# An antibody Fv against an ASCH domain-containing protein

A protein surface built from strands and loops poses a mixed chemical problem. Its nonpolar side chains need covering, while its charges and exposed backbone groups need partners to replace the water that a binder displaces. Here an antibody Fv meets such a surface on an ASCH domain-containing protein from Katanobacteria. All structures and effects come from computation, and none from experiment.

Target sequence: MEVLIMAPEHKAGIQGINGKVGTKKVTIRNRHRPQFRVDDMIRIVSSDDSWGCATILTSVEFYTYATIPEKDFVDDGFISREDMISGMKKYYPQIEPTSEVTVLRWGRIFMSWAKR

Starting Fv: VH: QVQLLESGGKLVKPGGSLRLSCAASGFTIDEKAHIWIRQAPGKGLEWISYIGAGRGNAIYADSLMGRFTISRDNAKNSLYLQMNSLRTEDTAVYYCARIKILYTEDGDFVMLIDHWGQGTLVTVSS VL: DIVMTQSPLSLPVTPGEPASISCRSSQSLLYEYLYVPVEWYLQKPGQSPQLLIYLNSNRASGVPDRFSGSGSGTDFTLKISRVEAEDAGVYYCMQNLQMPLTFGGGTKVEIK

This is the structural model for those sequences.
Amino acid sequence: MEVLIMAPEHKAGIQGINGKVGTKKVTIRNRHRPQFRVDDMIRIVSSDDSWGCATILTSVEFYTYATIPEKDFVDDGFISREDMISGMKKYYPQIEPTSEVTVLRWGRIFMSWAKR
Amino acid sequence: QVQLLESGGKLVKPGGSLRLSCAASGFTIDEKAHIWIRQAPGKGLEWISYIGAGRGNAIYADSLMGRFTISRDNAKNSLYLQMNSLRTEDTAVYYCARIKILYTEDGDFVMLIDHWGQGTLVTVSS
Amino acid sequence: DIVMTQSPLSLPVTPGEPASISCRSSQSLLYEYLYVPVEWYLQKPGQSPQLLIYLNSNRASGVPDRFSGSGSGTDFTLKISRVEAEDAGVYYCMQNLQMPLTFGGGTKVEIK
């Protein structure tokens, strides 16, 4: 099963809370990742294994840091392209504006579980 | 013409194993997600497993955890359900079915079962 | 798991008369976008199930307009405006909001 690792604090944004649907439905990933396809069922799991869920990929788009549409990095929580690149350099110090990225979008969470 | 044809159902003893096949025609098997559903005699329908399009990631009903495995062979345009540690309550007609995914304007999806196979009968009895 | 409860269990109907089948979910199936993830299937005697209605109210290809679905929240209804002999069989509702996919217990429609 394809797995996307997320920081633990994204649980409510991805899975929703108190009967409200989650609003985080996009992630920007470093590098070209052609293994992801629309219609794939994916698992989204926290890095500390405290939660997980499953959904369907509804969009897979390939860009460079220079070419990601504004909507995609704003929806992923960045305030500007510079903010996105600065944030990503903390994890990938050697990225350039021409470095490749993959933007993944998903639909509703149709299965979720607590850690085990 | 889209068709799904199950085979392999037979009488097996409790504790035994059996592999069911589902041959697809009219489309390429990895273009769509698929499920296995069963129907015990005189009973309703129960979902067993789901295999995604493309890479074929799978999930299973919790009640069947560890005993059944869904798989796909693209070269044979076929799905399989491997059933192990069979119990009498596994007696049922087993259907494979194709999932059509509809995408909404807001970037969400809806699943529907658009084609069912004919079913194949598995009987688990001593 | 979401439990789908159908009624009635059995429904004898005179040809030409209307029929109504109820399905109730154990929790709300309402989406943010008013898409209701309820489907209706018909299993004719000796056959596999076939799709009748998807997204609560849309008829599948080839399904006559005498079939209609409606409802929201937890209460859903399939109606047949004028039952015909070919409509005999067992009707199932299903939810696909979340896994596990779950079906109602079925309603057997019999033609008197």
């Amino acid at each position: 099963m394809e797995v996307l690792i997320m920081a633990p604090e994204h649980k409510a944004g991805i899975q929703g809370i108190n009967g409200k649907v989650g609003t985080k439905k996009v992630t920007i990933r470093n590098r070209h990742r052609p293994q992801f396809r629309v219609d794939d069922m994916i698992r989204i799991v926290s890095s500390d294994d405290s939660w997980g869920c499953a959904t369907i990929l509804t969009s897979v788009e390939f860009y460079t840091y220079a070419t990601i549409p504004e909507k995609d990095f704003v929806d992923d929580g960045f305030i500007s392209r510079e903010d996105m690149i600065s944030g990503m350099k903390k994890y990938y110090p050697q990225i350039e504006p021409t470095s490749e990225v993959t933007v993944l979008r998903w639909g509703r969470i149709f299965m979720s579980w607590a850690k085990r | 013409q889209v068709q799904l044809l199950e085979s392999g159902g037979k009488l097996v003893k409790p504790g035994g194993s059996l592999r069911l096949s589902c041959a697809a025609s009219g489309f390429t098997i990895d273009e769509k997600a698929h499920i296995w559903i069963r129907q015990a005699p005189g009973k309703g329908l129960e979902w067993i497993s789901y295999i995604g399009a493309g890479r074929g990631n799978a999930i299973y009903a919790d009640s069947l955890m560890g005993r059944f495995t869904i798989s796909r062979d693209n070269a044979k345009n076929s799905l399989y359900l491997q059933m192990n540690s069979l119990r009498t309550e596994d007696t049922a007609v087993y259907y494979c079915a194709r999932i059509k995914i509809l995408y909404t304007e807001d970037g969400d999806f809806v699943m529907l079962i658009d084609h069912w196979g004919q079913g194949t009968l598995v009987t688990v009895s001593s | 798991d979401i439990v789908m409860t159908q009624s009635p269990l059995s429904l004898p109907v005179t040809p030409g008369e209307p029929a109504s089948i109820s399905c109730r979910s154990s929790q709300s199936l309402l989406y943010e976008y008013l898409y209701v993830p309820v489907e209706w299937y018909l299993q004719k005697p000796g056959q596999s199930p076939q799709l009748l209605i998807y997204l609560n109210s849309n008829r599948a290809s080839g399904v006559p307009d005498r079939f209609s679905g409606s409802g929201s929240g937890t209460d859903f209804t399939l109606k047949i405006s004028r039952v015909e002999a070919e409509d005999a069989g067992v009707y199932y509702c299903m939810q696909n909001l979340q896994m596990p996919l779950t079906f109602g217990g079925g309603t057997k429609v019999e033609i008197k």

Numbering is sequential along each chain. Binder residues are marked VH or VL, and unmarked residues belong to the target. In the starting model, CDR-H2 lies against Glu2 and Met41, CDR-H3 reaches from Asp39 across Ile56 to Phe110, and the VL loops gather around Arg108 and Phe110. Each mutant is made from and compared with the best design so far, called the reference.

## VL P37Y

VL Pro37, in CDR-L1, has no steady contact with the target. Variant P37Y is predicted to behave as a greatly improved binder and becomes the reference. The tyrosine lies against Arg108, while VH Arg55 loses contact with Gln35. An aromatic ring offers a broad face to an arginine side chain, which probably accounts for the gain.

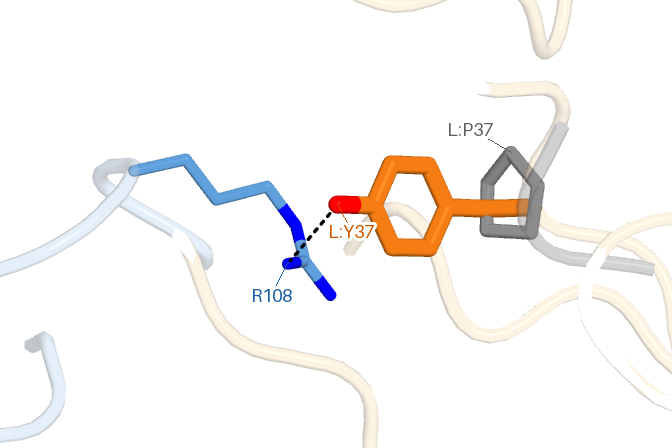
VL P37Y beside Arg108, with the old side chain in gray, the new one in orange and the target in blue. In every panel, a dashed line is a polar contact in that particular model; the discussion ignores those that don't recur across predictions.

## VH Y103W/M111G

In CDR-H3, VH Tyr103 touches Val38 and Thr58 and hydrogen-bonds to the side chain and backbone of Asp39. VH Met111 rests on Phe110. Predicted affinity following Y103W/M111G decreases sharply, and the reference stands.

The tryptophan keeps a bond to Asp39 but shifts onto Ile56, Leu57 and Thr58, and the glycine makes no steady contact. VL Leu97 gains packing against Arg108, while VL Asn96 loses its backbone bond to that residue. Either the bulkier ring or the reduced cover on Phe110 could be responsible.

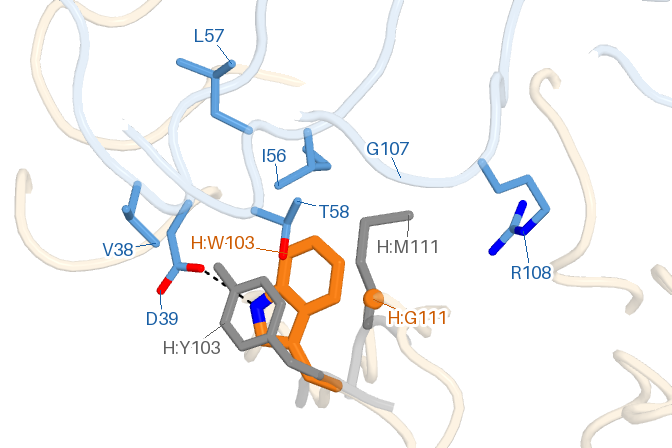
VH Y103W/M111G with target residues including Asp39, Ile56, Thr58 and Arg108.

## VL L97I

VL Leu97, in CDR-L3, hydrogen-bonds to Arg108 through its backbone. L97I is computed to be binding-neutral and is not kept. Isoleucine makes the same bond, as expected of a main-chain interaction.

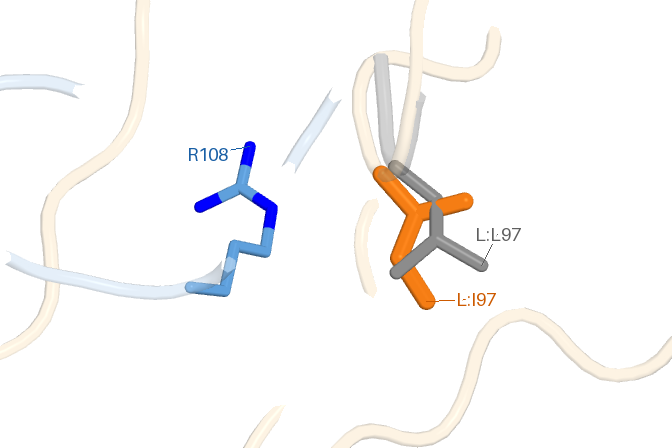
VL L97I beside target Arg108.

## VH D108N

VH Asp108, in CDR-H3, lies against Arg108, forms a salt bridge with it and hydrogen-bonds to its backbone. Introduce D108N and the prediction is a decline in binding, so aspartate stays. The neutral amide retains only the hydrogen bond, and VH Met111 also loses contact with Phe110. The missing charge pair may contribute, although it need not be the whole cause.

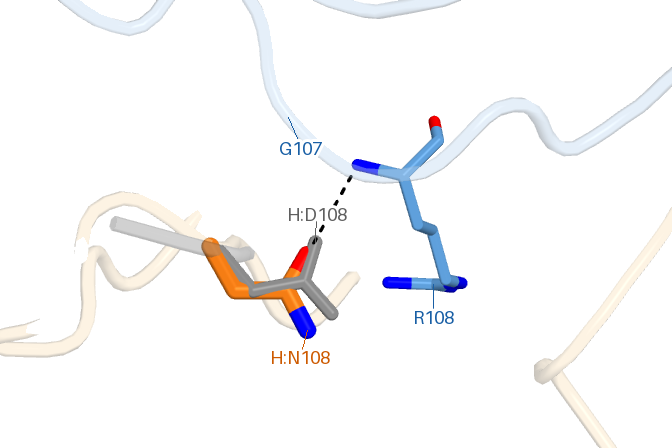
VH D108N with target Gly107 and Arg108.

## VH G52Y/VL Y31I

VH Gly52, in CDR-H2, only grazes Met41. VL Tyr31, in CDR-L1, contacts Val21 and Arg108 and hydrogen-bonds to Lys25. The pair is likely a major setback for modelled binding and is dropped.

The new tyrosine reaches Asp40 and Met41, but neighboring contacts disappear: VH Tyr50 with Met41, the VH Ala58 backbone with Arg43, and VH Ile59 with Phe110. VL Ile31 touches only Arg108. Crowding in CDR-H2 and the loss of the VL phenol are both plausible causes.

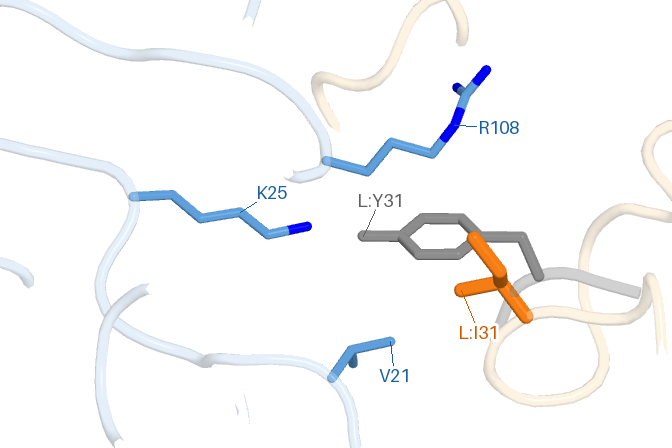
VL Y31I with target Val21, Lys25 and Arg108.

## VH G52F/VL E32I

VH Gly52 again starts from marginal contact with Met41, while VL Glu32, in CDR-L1, touches Val21 and forms a salt bridge with Lys25. This variant behaves in the model as a compromised binder and is set aside.

The phenylalanine meets Met41, Ile56 and Phe110, and VH Tyr103 gains packing against Asp39. However, VL Ile32 gives up the salt bridge and scarcely reaches Val21, and the same contacts of VH Tyr50, Ala58 and Ile59 vanish. This recurrence suggests that a ring at VH position 52 displaces its neighbors, although neither mutant isolates the cost.

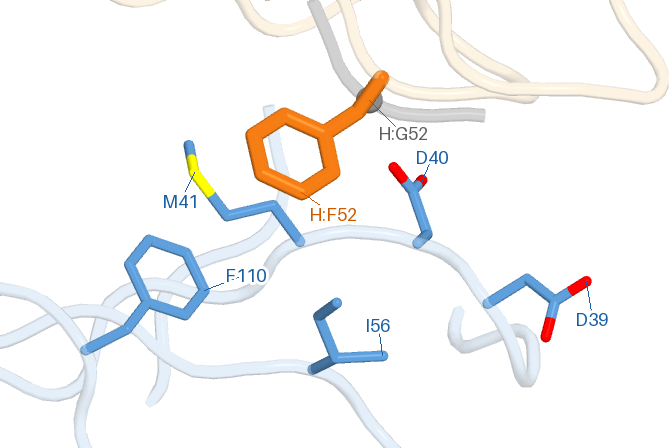
VH G52F with target Asp39, Asp40, Met41, Ile56 and Phe110.

## VH F109Y

VH Phe109, in CDR-H3, sits among Ile56, Gly107, Arg108 and Phe110, with its backbone bonded to Arg108. Computed affinity following F109Y is maintained, and the reference is unchanged. Tyrosine preserves these contacts, touches Thr58 and adds a bond to the Arg108 backbone, while VH Met111 reaches Ile56. The additions may only repay the cost of removing water from the hydroxyl.

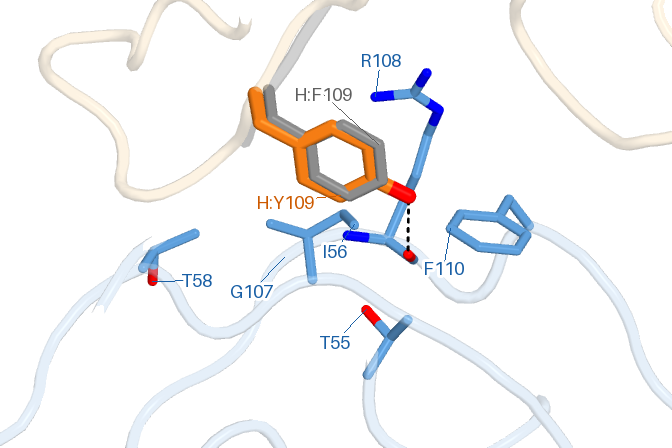
VH F109Y with target residues including Ile56, Thr58, Arg108 and Phe110.

## VL Y37T

VL Tyr37 lies against Arg108. Y37T is a large predicted loss for binding, so tyrosine is retained. The mutant cannot be placed reliably on the target, which leaves its contacts unknown. Since proline and threonine both fare much worse than tyrosine, the position probably rewards the ring's reach and area, and removing proline alone seems insufficient.

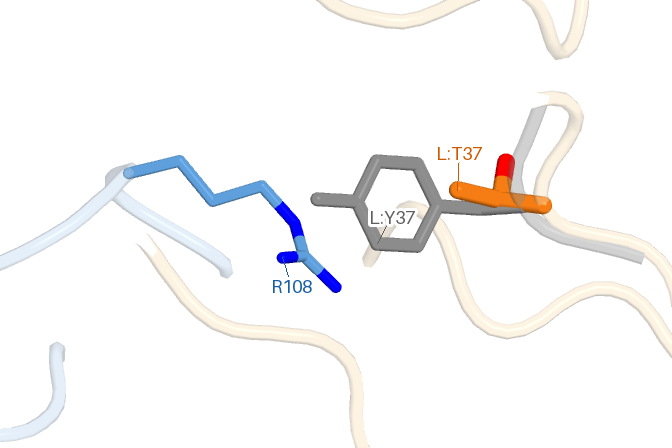
VL Y37T with target Arg108.

## VH Y103S/D108S

VH Tyr103 engages Val38, Asp39 and Thr58, and VH Asp108 pairs with Arg108. Introduce serine at both positions and the model shows no appreciable shift in binding, so neither is kept.

VH Ser103 has no stable contact, and VH Ser108 retains only the bond to the Arg108 backbone. The backbone of VH Gly107 gains a bond to Thr58, so an adjustment of the loop may offset the losses. Despite the D108N result, the salt bridge appears dispensable in this setting.

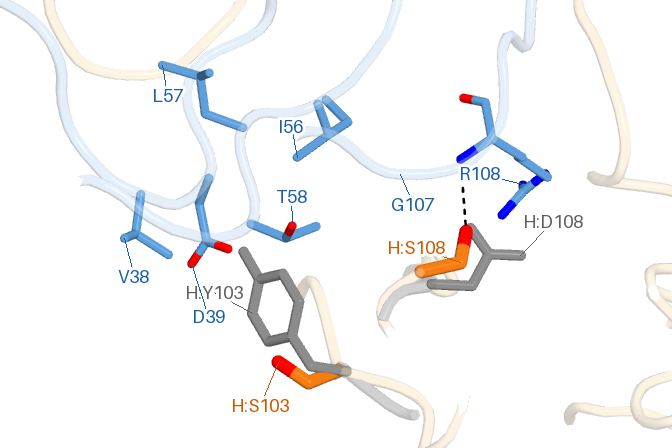
VH Y103S/D108S with target residues including Val38, Asp39, Thr58 and Arg108.

## VH I59Q/I101Y

VH Ile59, in CDR-H2, contacts the target's Met41, Phe110 and Met111. VH Ile101, in CDR-H3, contacts Asp39 and Ile56. I59Q/I101Y is likely a wash for predicted binding and is not carried forward.

Glutamine keeps both methionines but loses Phe110, and tyrosine retains Asp39 and Ile56. VH Asn57 loses its packing with Met41, and VH Ala58 its bond to Arg43. The contacts do not explain why these losses are tolerated.

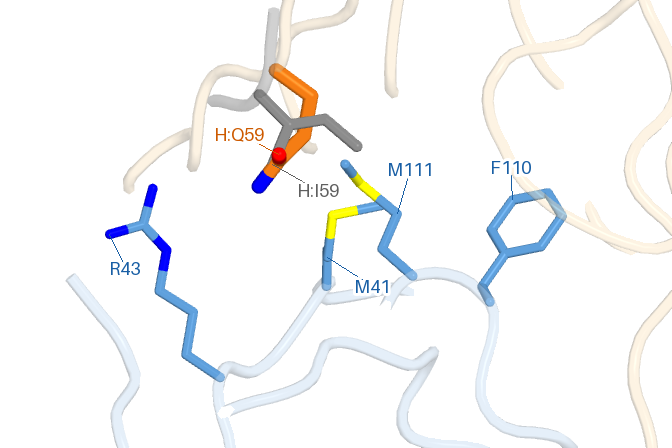
VH I59Q with target Met41, Arg43, Phe110 and Met111.

## VH G54H

VH Gly54, in CDR-H2, just brushes Asp40. Variant G54H is predicted to behave as an improved binder and becomes the reference. Histidine rests against Arg37 and hydrogen-bonds to Asp40. The imidazole probably suits this polar spot because it offers both a flat surface and a hydrogen-bond donor without displacing other contacts.

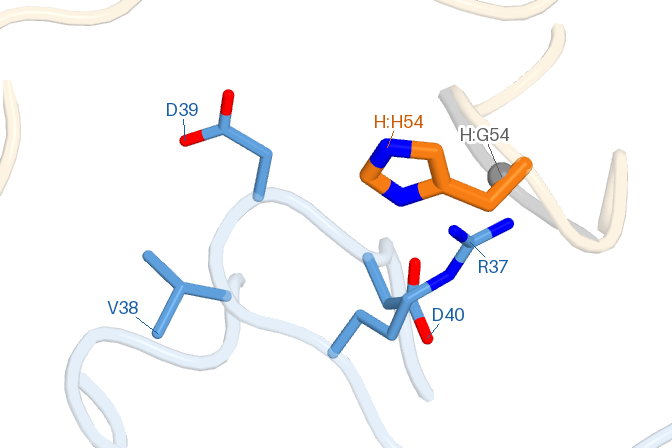
VH G54H with target Arg37, Val38, Asp39 and Asp40.

## VL M99W

VL Met99, in CDR-L3, shares a main-chain hydrogen bond with Phe110 and lies against target Phe110 and Met111. Expected affinity following M99W decreases, and methionine stays. Tryptophan has the same partners, so the contacts offer no explanation. A rigid indole may fit less comfortably than a flexible thioether chain.

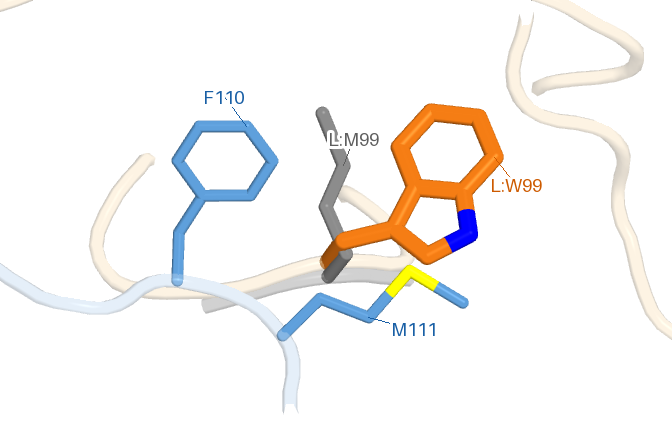
VL M99W with target Phe110 and Met111.

## VH A58S

VH Ala58, in CDR-H2, bonds to Arg43 through its backbone. A58S is binding-neutral in the model and is not adopted. Serine preserves that bond, and its hydroxyl apparently finds no partner on the target.

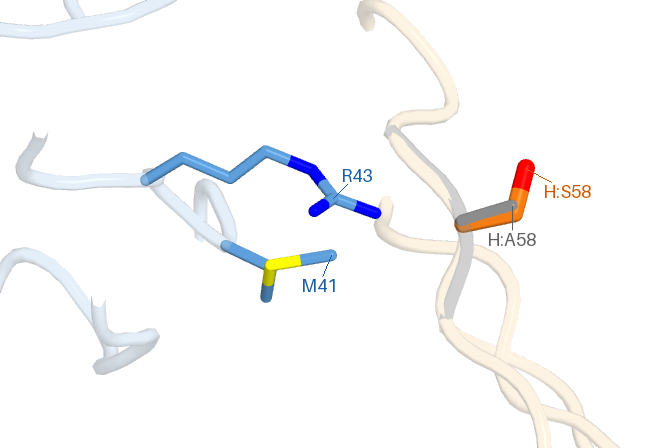
VH A58S with target Met41 and Arg43.

## VH Y103H/M111L

VH Tyr103 bonds to Asp39 and touches Val38 and Thr58, while VH Met111 covers Phe110. Introduce Y103H/M111L and the result is a predicted improvement in binding, making this mutant the reference.

Histidine keeps Thr58 and the bond to the Asp39 side chain, leucine stays on Phe110, and VH Phe109 gains contact with Thr58. The more compact pair may let CDR-H3 settle more closely, but neither substitution can be credited alone.

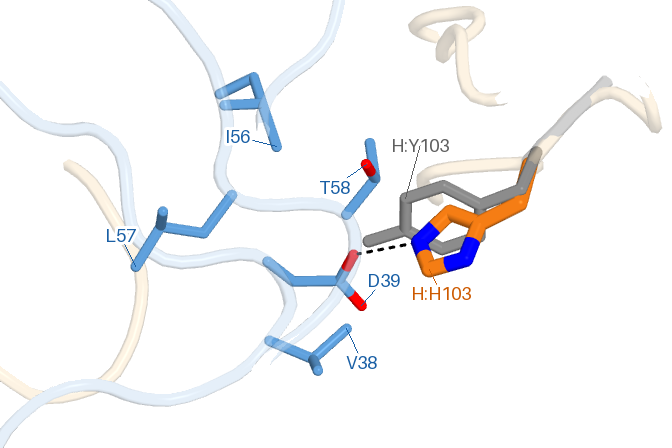
VH Y103H with target Val38, Asp39, Ile56, Leu57 and Thr58.

## VL P37Y with VH G54H/Y103H/M111L

The best design overall carries these four substitutions. It is predicted to bind far better than the starting Fv, and its interface is modelled with confidence.

Final Fv: VH: QVQLLESGGKLVKPGGSLRLSCAASGFTIDEKAHIWIRQAPGKGLEWISYIGAHRGNAIYADSLMGRFTISRDNAKNSLYLQMNSLRTEDTAVYYCARIKILHTEDGDFVLLIDHWGQGTLVTVSS VL: DIVMTQSPLSLPVTPGEPASISCRSSQSLLYEYLYVYVEWYLQKPGQSPQLLIYLNSNRASGVPDRFSGSGSGTDFTLKISRVEAEDAGVYYCMQNLQMPLTFGGGTKVEIK

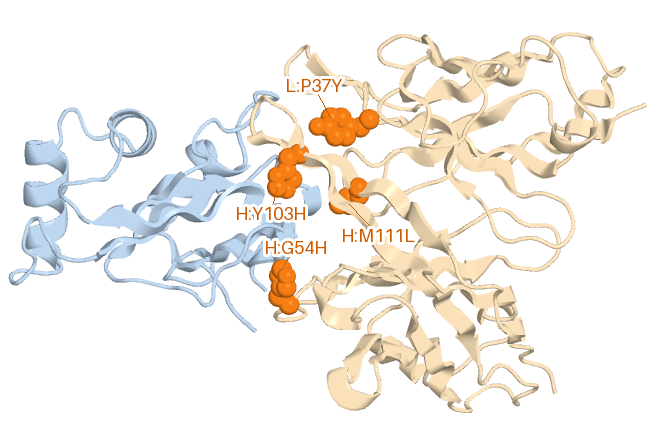
The final complex, with the target in pale blue, the binder in pale orange and the side chains changed from the start as orange spheres.

## What the target asks of a binder

The predictions favor surrounding Arg108 with aromatic side chains and hydrogen bonds. Tyrosine at VL 37 is the clearest preference, alongside contacts from VL Tyr31, phenylalanine or tyrosine at VH 109, and the CDR-L3 backbone. Aspartate is preferred to asparagine at VH 108, although serine is tolerated together with VH Ser103.

Along the polar stretch from Arg37 to Asp40, the models favor compact hydrogen-bonding rings: histidine at VH 54, and histidine at VH 103 when paired with leucine at VH 111. Around Phe110, they favor moderately sized nonpolar side chains such as that leucine and VL Met99.

They disfavor threonine or proline at VL 37 and tryptophan at VL 99. Paired substitutions also advise caution over aromatic rings at VH 52, isoleucine at VL 31 or 32, and tryptophan at VH 103 with glycine at VH 111. Conservative changes at VL 97 and VH 58, which bond through their backbones, offer no predicted benefit.